Designing a nanobody against a DUF6881 domain

The target is a DUF6881 domain-containing protein from Thermoactinomycetaceae, and the sequence shown may be one domain of it.

Target: MAKEIATFTYVSVDWIHSHPDEPYKFFCELDSQRYETRKLVFYKNEAVGYASEHVEHLDFLSPEPYPDDLQYIFDQSNDYEVFVGTEIGKEVFELLWDRYVK

The site spans strands bearing aromatic side chains, a helical stretch, and loops with several acidic residues. The binder is a 125-residue nanobody whose three variable loops are called CDR1, CDR2 and CDR3.

Starting binder: QVQLVESGGGSVQAGGSLRLSCAASGKTSDVNAYGWFRQAPGKEREGVAALLKPIGRTYYADSVKGRFTVSLDNAKNTVYLQMNSLKPEDTALYYCAARRSAAGGWSSPSSYDYWGQGTQVTVSA

All structures and outcomes here are a structural model's predictions, plausible but unverified by measurement. Numbering is sequential along each chain and follows no antibody scheme. Every replacement is in the binder, and each variant is compared with its parent, the best design so far.

1. Q: How does Ser29Trp+Thr58Ile+Ala103Leu, one replacement in each CDR, fare? A: It ranks worse and is set aside. Trp29 only grazes the target's Gln76, as serine did, and Ile58 keeps threonine's contacts with the target's Phe60 and Pro63. Leu103 reaches beyond the target's Trp15, His17 and His19 to Glu22 and Tyr80, but loses alanine's backbone hydrogen bond to Glu81. The bulkier side chain may displace the loop, though any of the replacements could be responsible.

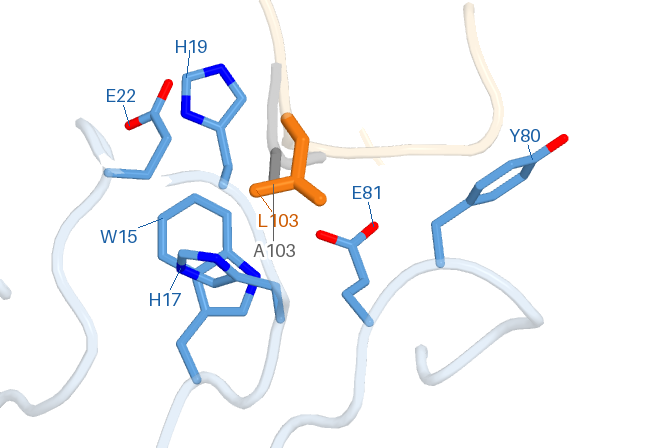
Ala103Leu beside the target's Trp15, His17, His19 and Glu81, with the old side chain gray, the new one orange and target residues blue. Only one of the repeated predictions is pictured each time, with dashes for its possible hydrogen bonds; the description keeps to bonds found in a majority of the models.

2. Q: What does Arg57Tyr do in CDR2? A: Predicted binding is about the same, so the parent stays. Arginine forms salt bridges with the target's Glu22 and Asp59, touches Pro23 and hydrogen-bonds to Tyr43. Tyrosine gives up the salt bridges, but keeps the other two partners, lies against Phe26 and Val41, and hydrogen-bonds to Asp59. The gains and losses appear to cancel.

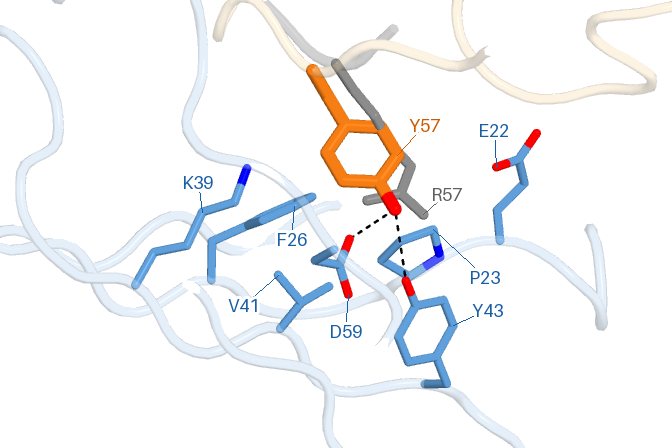
Arg57Tyr among the target's Glu22, Phe26, Val41, Tyr43 and Asp59.

3. Q: What follows from Ser29His in CDR1 with Arg57Val+Thr58Glu in CDR2? A: The calculation strongly disfavors this variant, and it is dropped. The model cannot place it reliably, so its contacts are unknown. Valine cannot supply arginine's polar bonds, and Glu58 brings negative charge toward an acidic target. Either could contribute, and His29 is not ruled out.

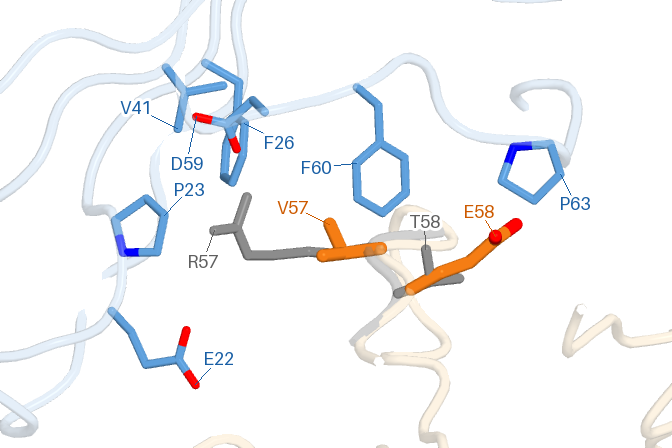
Arg57Val+Thr58Glu laid onto the parent's pose, near the target's Glu22, Asp59, Phe60 and Pro63.

4. Q: Where does Thr58Ile+Tyr59Ile+Gly104Ala, spanning CDR2 and CDR3, rank? A: It ranks worse, leaving the parent in place. Ile58 touches the target's Pro63 but no longer Phe60. Ile59, lacking a hydroxyl, loses tyrosine's hydrogen bond to the target's Glu22, while Ala104 stays as peripheral as glycine. The lost bond is one plausible cost.

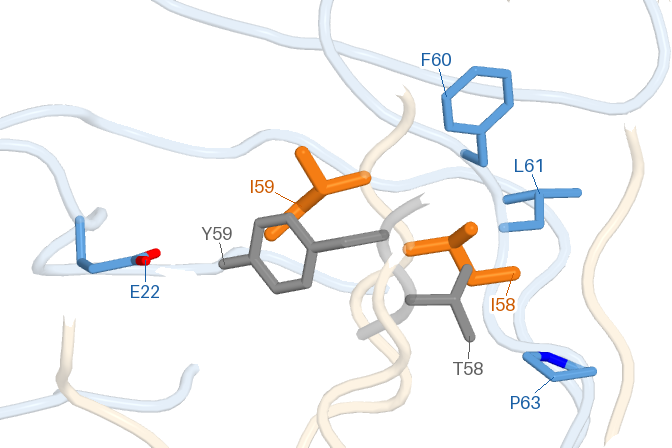
Thr58Ile+Tyr59Ile with the target's Glu22, Phe60 and Pro63.

5. Q: What is the effect of Thr58Pro in CDR2 with Ser101Tyr in CDR3? A: The pair is predicted to improve binding and is carried forward. Both positions keep their target partners: Phe60 and Pro63 for Pro58, and Tyr80 for Tyr101. The binder's Ala103 and Gly104 add backbone hydrogen bonds to the target's His19 and Glu22, respectively. Proline may stiffen CDR2, and CDR3 may sit more snugly, but the two replacements cannot be credited separately.

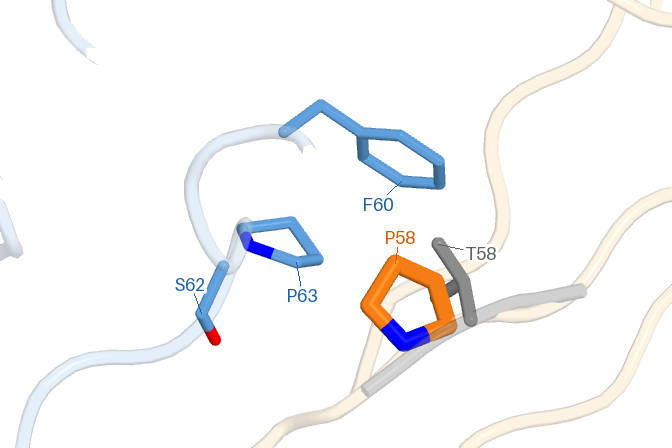
Thr58Pro next to the target's Phe60, Ser62 and Pro63.

6. Q: How does Pro58Val+Tyr59Phe+Ala103Ser, across CDR2 and CDR3, compare? A: Predicted binding is much weaker, and the parent is retained. Val58 keeps proline's contacts, but Phe59 cannot hydrogen-bond to the target's Glu22. Ser103 loses alanine's fit against the target's Trp15, His17 and His19, along with both backbone hydrogen bonds. The binder's Asn32 also lets go of the target's Gln76 backbone, so the cost may be spread across several loops.

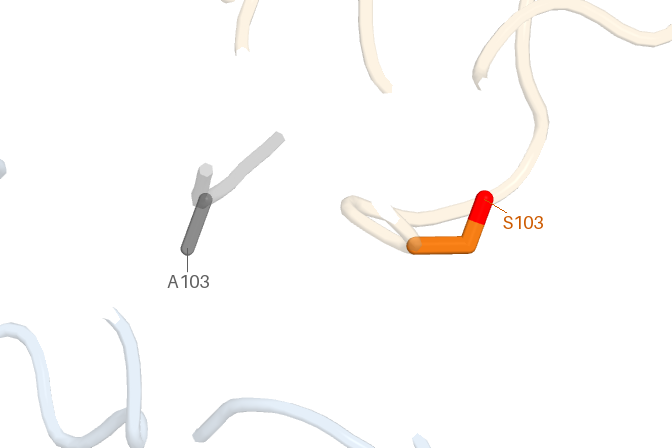
Ala103Ser with the old binder laid onto the new pose, where no target residue is close enough to be drawn.

7. Q: What happens with Gly56Ser alone in CDR2? A: It is predicted to impair binding and is not kept. Serine preserves glycine's backbone hydrogen bond to the target's Ser62 and adds contact with Glu64, which the binder's Leu51 stops touching. A hydroxyl may be awkward to accommodate here, but the contacts give no clear explanation.

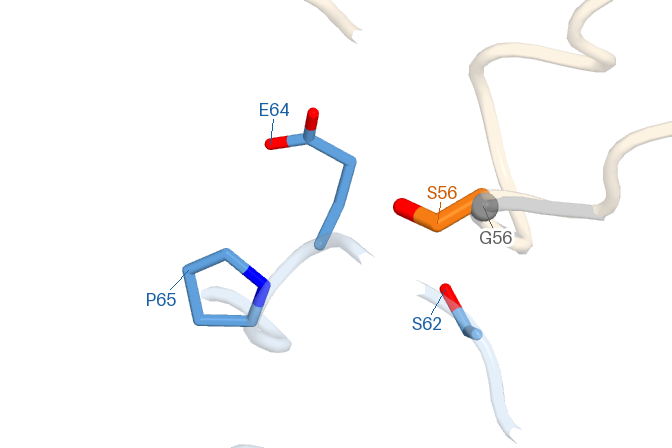
Gly56Ser beside the target's Ser62, Glu64 and Pro65.

8. Q: What does the model make of Asn32Arg in CDR1? A: The calculation favors it, and it becomes the parent. Asparagine hydrogen-bonds to the target's Glu81 and to the backbone of Gln76. Arginine keeps only the Gln76 bond, but also rests against that residue. Its longer side chain and positive charge may suit this acidic neighborhood, although no salt bridge appears.

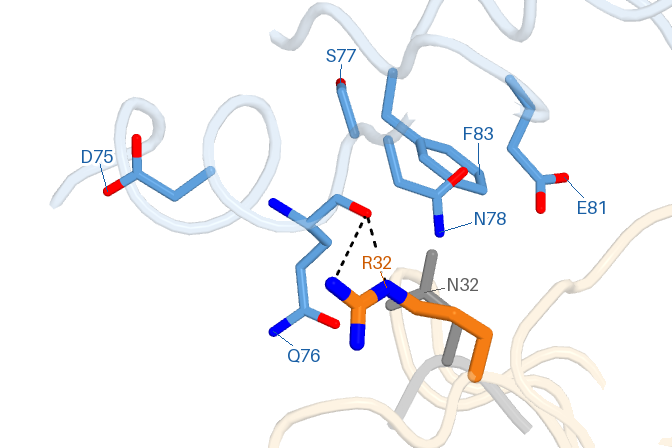
Asn32Arg near the target's Asp75, Gln76, Asn78 and Glu81.

9. Q: What comes of Pro54Val+Arg57Tyr in CDR2 with Arg100Leu in CDR3? A: Predicted binding is stronger, and all three are carried forward. Val54 adds the target's Ile73 to proline's partners, Gln76 and Phe83. Tyr57 trades the salt bridge to the target's Asp59 for a hydrogen bond, gains Val41, and removes a positive charge from beside Lys39. Leu100 loses arginine's backbone hydrogen bond to the target's Asn78. Meanwhile, the binder's Ile55 shifts from the target's Trp15 and Phe83 to Tyr66 and Ile73, and its backbone bonds to Ser62. Since Arg57Tyr alone made little difference earlier, the gain probably depends on the accompanying changes or the newer parent.

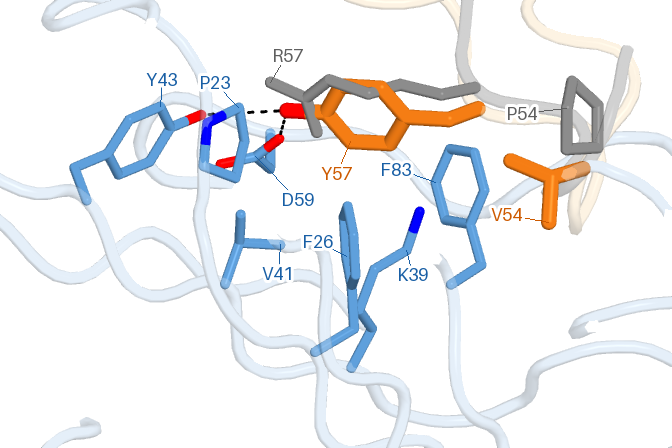
Pro54Val+Arg57Tyr with the target's Phe26, Lys39, Val41, Tyr43, Asp59 and Phe83.

10. Q: How does the design respond to Arg32Ser+Ile55Arg+Tyr57Ala, in CDR1 and CDR2? A: It ranks far worse, so the parent stands. No trustworthy binding geometry emerges. Serine and alanine remove most of two interface side chains, while Arg55 puts a charge where isoleucine meets the target's Phe26, Tyr66 and Ile73. Each is a possible cause.

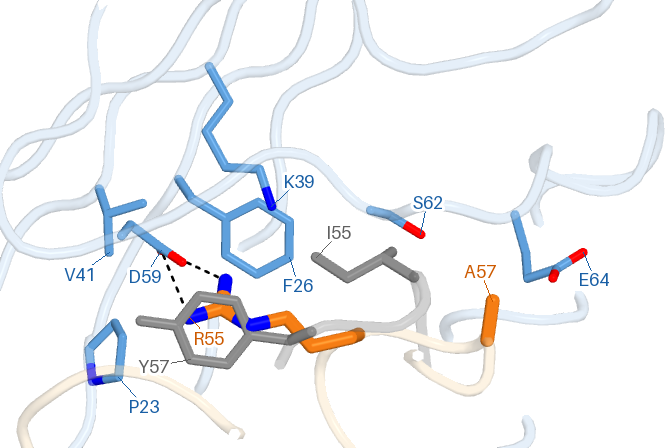
Ile55Arg+Tyr57Ala near the target's Phe26, Lys39, Val41 and Asp59.

11. Q: What if Arg32Asn+Tyr57Arg restores two starting residues? A: Predicted binding is much weaker, and neither reversal is kept. Asn32 still bonds to the target's Gln76 backbone but no longer lies along that residue. Arg57 regains the salt bridge to the target's Asp59 while losing Phe26 and Val41, and the binder's Ile55 leaves the target's Tyr66 and Ile73. The salt bridge apparently cannot make up for the lost packing.

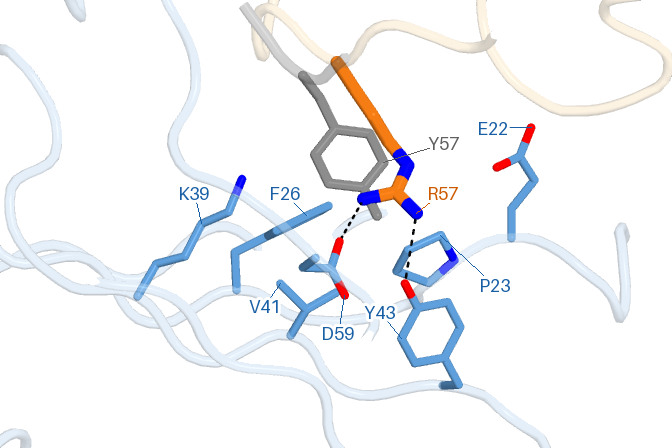
Tyr57Arg among the target's Pro23, Phe26, Val41, Tyr43 and Asp59.

12. Q: What does Val54Phe do in CDR2? A: It is strongly disfavored by the calculation, so valine stays. Of valine's target partners, Ile73, Gln76 and Phe83, phenylalanine keeps only Gln76. The binder's neighboring Ile55 also loses the target's Ile73. The ring is probably too large for a space that accepts proline or valine.

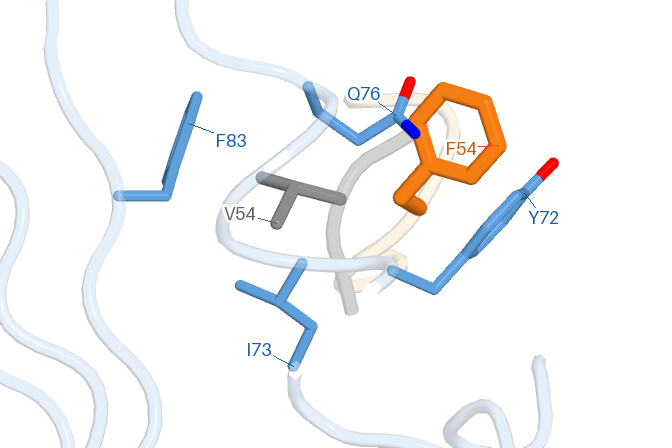
Val54Phe beside the target's Tyr72, Ile73, Gln76 and Phe83.

13. Q: How does Tyr57Asp fare in the same loop? A: This variant ranks worse and is discarded. Aspartate still touches the target's Phe26 and forms a salt bridge with Lys39, but sits near the like-charged Asp59. It loses tyrosine's hydrogen bonds and its contacts with Pro23 and Val41. With both charges present on the target here, a neutral ring with a hydroxyl seems the better match for this parent.

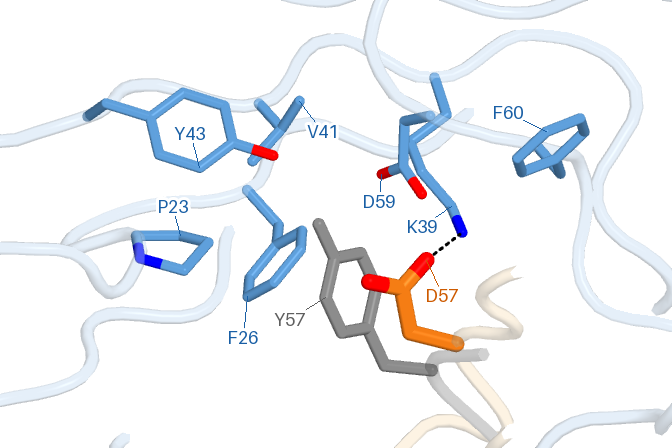
Tyr57Asp with the target's Phe26, Lys39, Tyr43 and Asp59.

14. Q: What is the outcome of Gly56Ala in CDR2? A: Predicted binding is essentially unchanged, and glycine is retained. Alanine keeps the backbone hydrogen bond to the target's Ser62 and touches Glu64, just as serine did. The contacts do not explain why only serine ranks worse. Its hydroxyl could matter, as could the different parent.

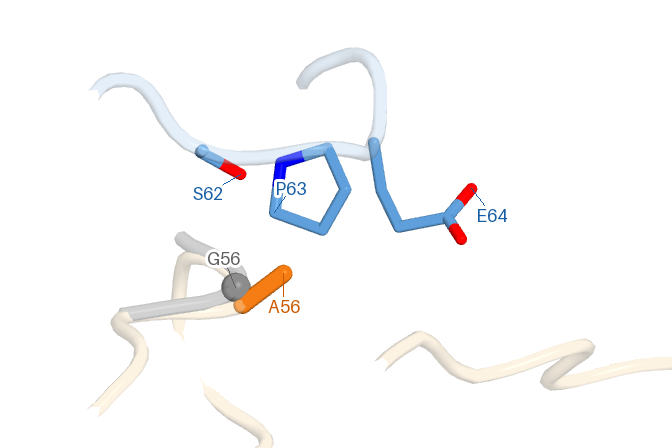
Gly56Ala next to the target's Ser62, Pro63 and Glu64.

15. Q: What about Ile55Gln, one position earlier? A: It is predicted to impair binding severely and is dropped. The model finds no dependable placement for this variant. Isoleucine nestles among the target's Phe26, Tyr66 and Ile73, where a polar amide would probably shed water without finding good hydrogen-bond partners. The same reasoning fits the earlier variant containing Arg55.

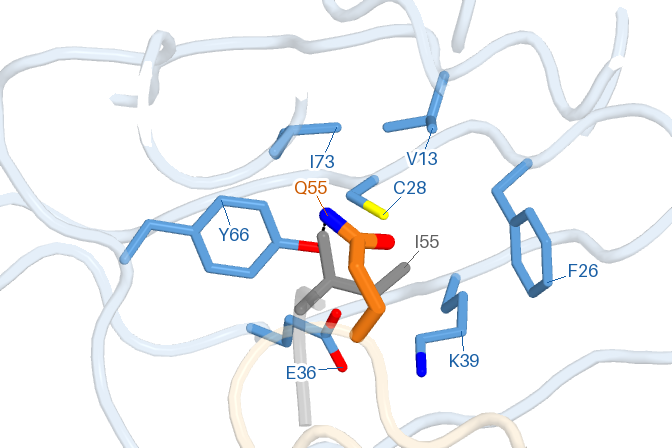
Ile55Gln near the target's Val13, Phe26, Tyr66 and Ile73.

16. Q: How does Tyr101Arg compare in CDR3? A: It ranks about level with the parent, which keeps tyrosine. Both side chains lie against the target's Tyr80. Arginine's flat guanidinium group can rest on an aromatic ring much as another ring can, which may explain the tolerance.

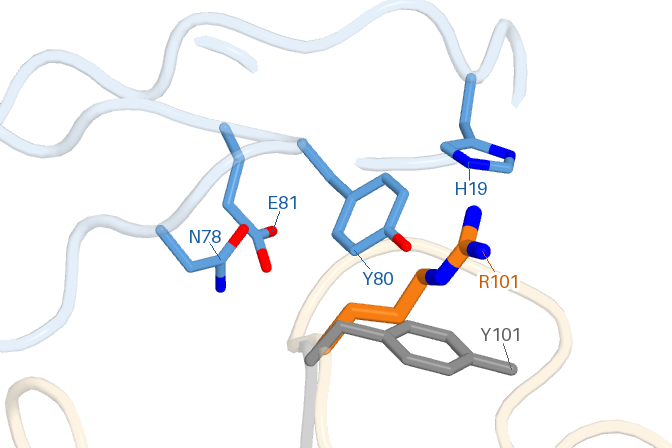
Tyr101Arg with the target's His19, Asn78, Tyr80 and Glu81.

The best design overall is variant 9, which carries Asn32Arg+Pro54Val+Arg57Tyr+Thr58Pro+Arg100Leu+Ser101Tyr. It ranks far better than the starting binder, and its interface is predicted with confidence.

Final binder: QVQLVESGGGSVQAGGSLRLSCAASGKTSDVRAYGWFRQAPGKEREGVAALLKVIGYPYYADSVKGRFTVSLDNAKNTVYLQMNSLKPEDTALYYCAARLYAAGGWSSPSSYDYWGQGTQVTVSA

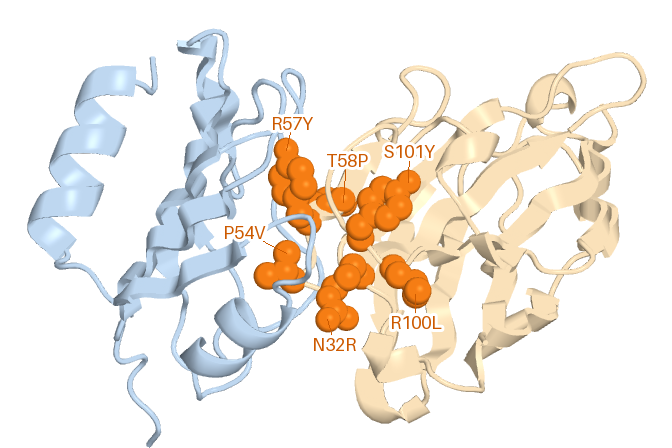
The whole final complex, with the target pale blue, the binder pale orange and side chains that differ from the start as orange spheres.

Against this target, the predictions favor an interface centered on CDR2. Binder position 54 suits a compact hydrophobic residue, such as valine, against the target's Ile73 and Phe83. Position 55 suits isoleucine among Phe26, Tyr66 and Ile73, and position 56 takes glycine or alanine, bonding to Ser62 through its backbone. Tyrosine at 57 combines ring packing with hydrogen bonds to the target's Tyr43 and Asp59.

Around this core, the predictions favor arginine at binder position 32 against the target's Gln76, and tyrosine or arginine at 101 against Tyr80. Variants with several replacements suggest, less firmly, keeping Tyr59 for its bond to the target's Glu22 and a small Ala103 beside Trp15, His17 and His19. The separate value of the binder's Pro58 and Leu100 is unresolved. The changes to avoid are a large ring at 54, polar or charged side chains at 55, serine at 56, and trading the packing at 57 for a salt bridge.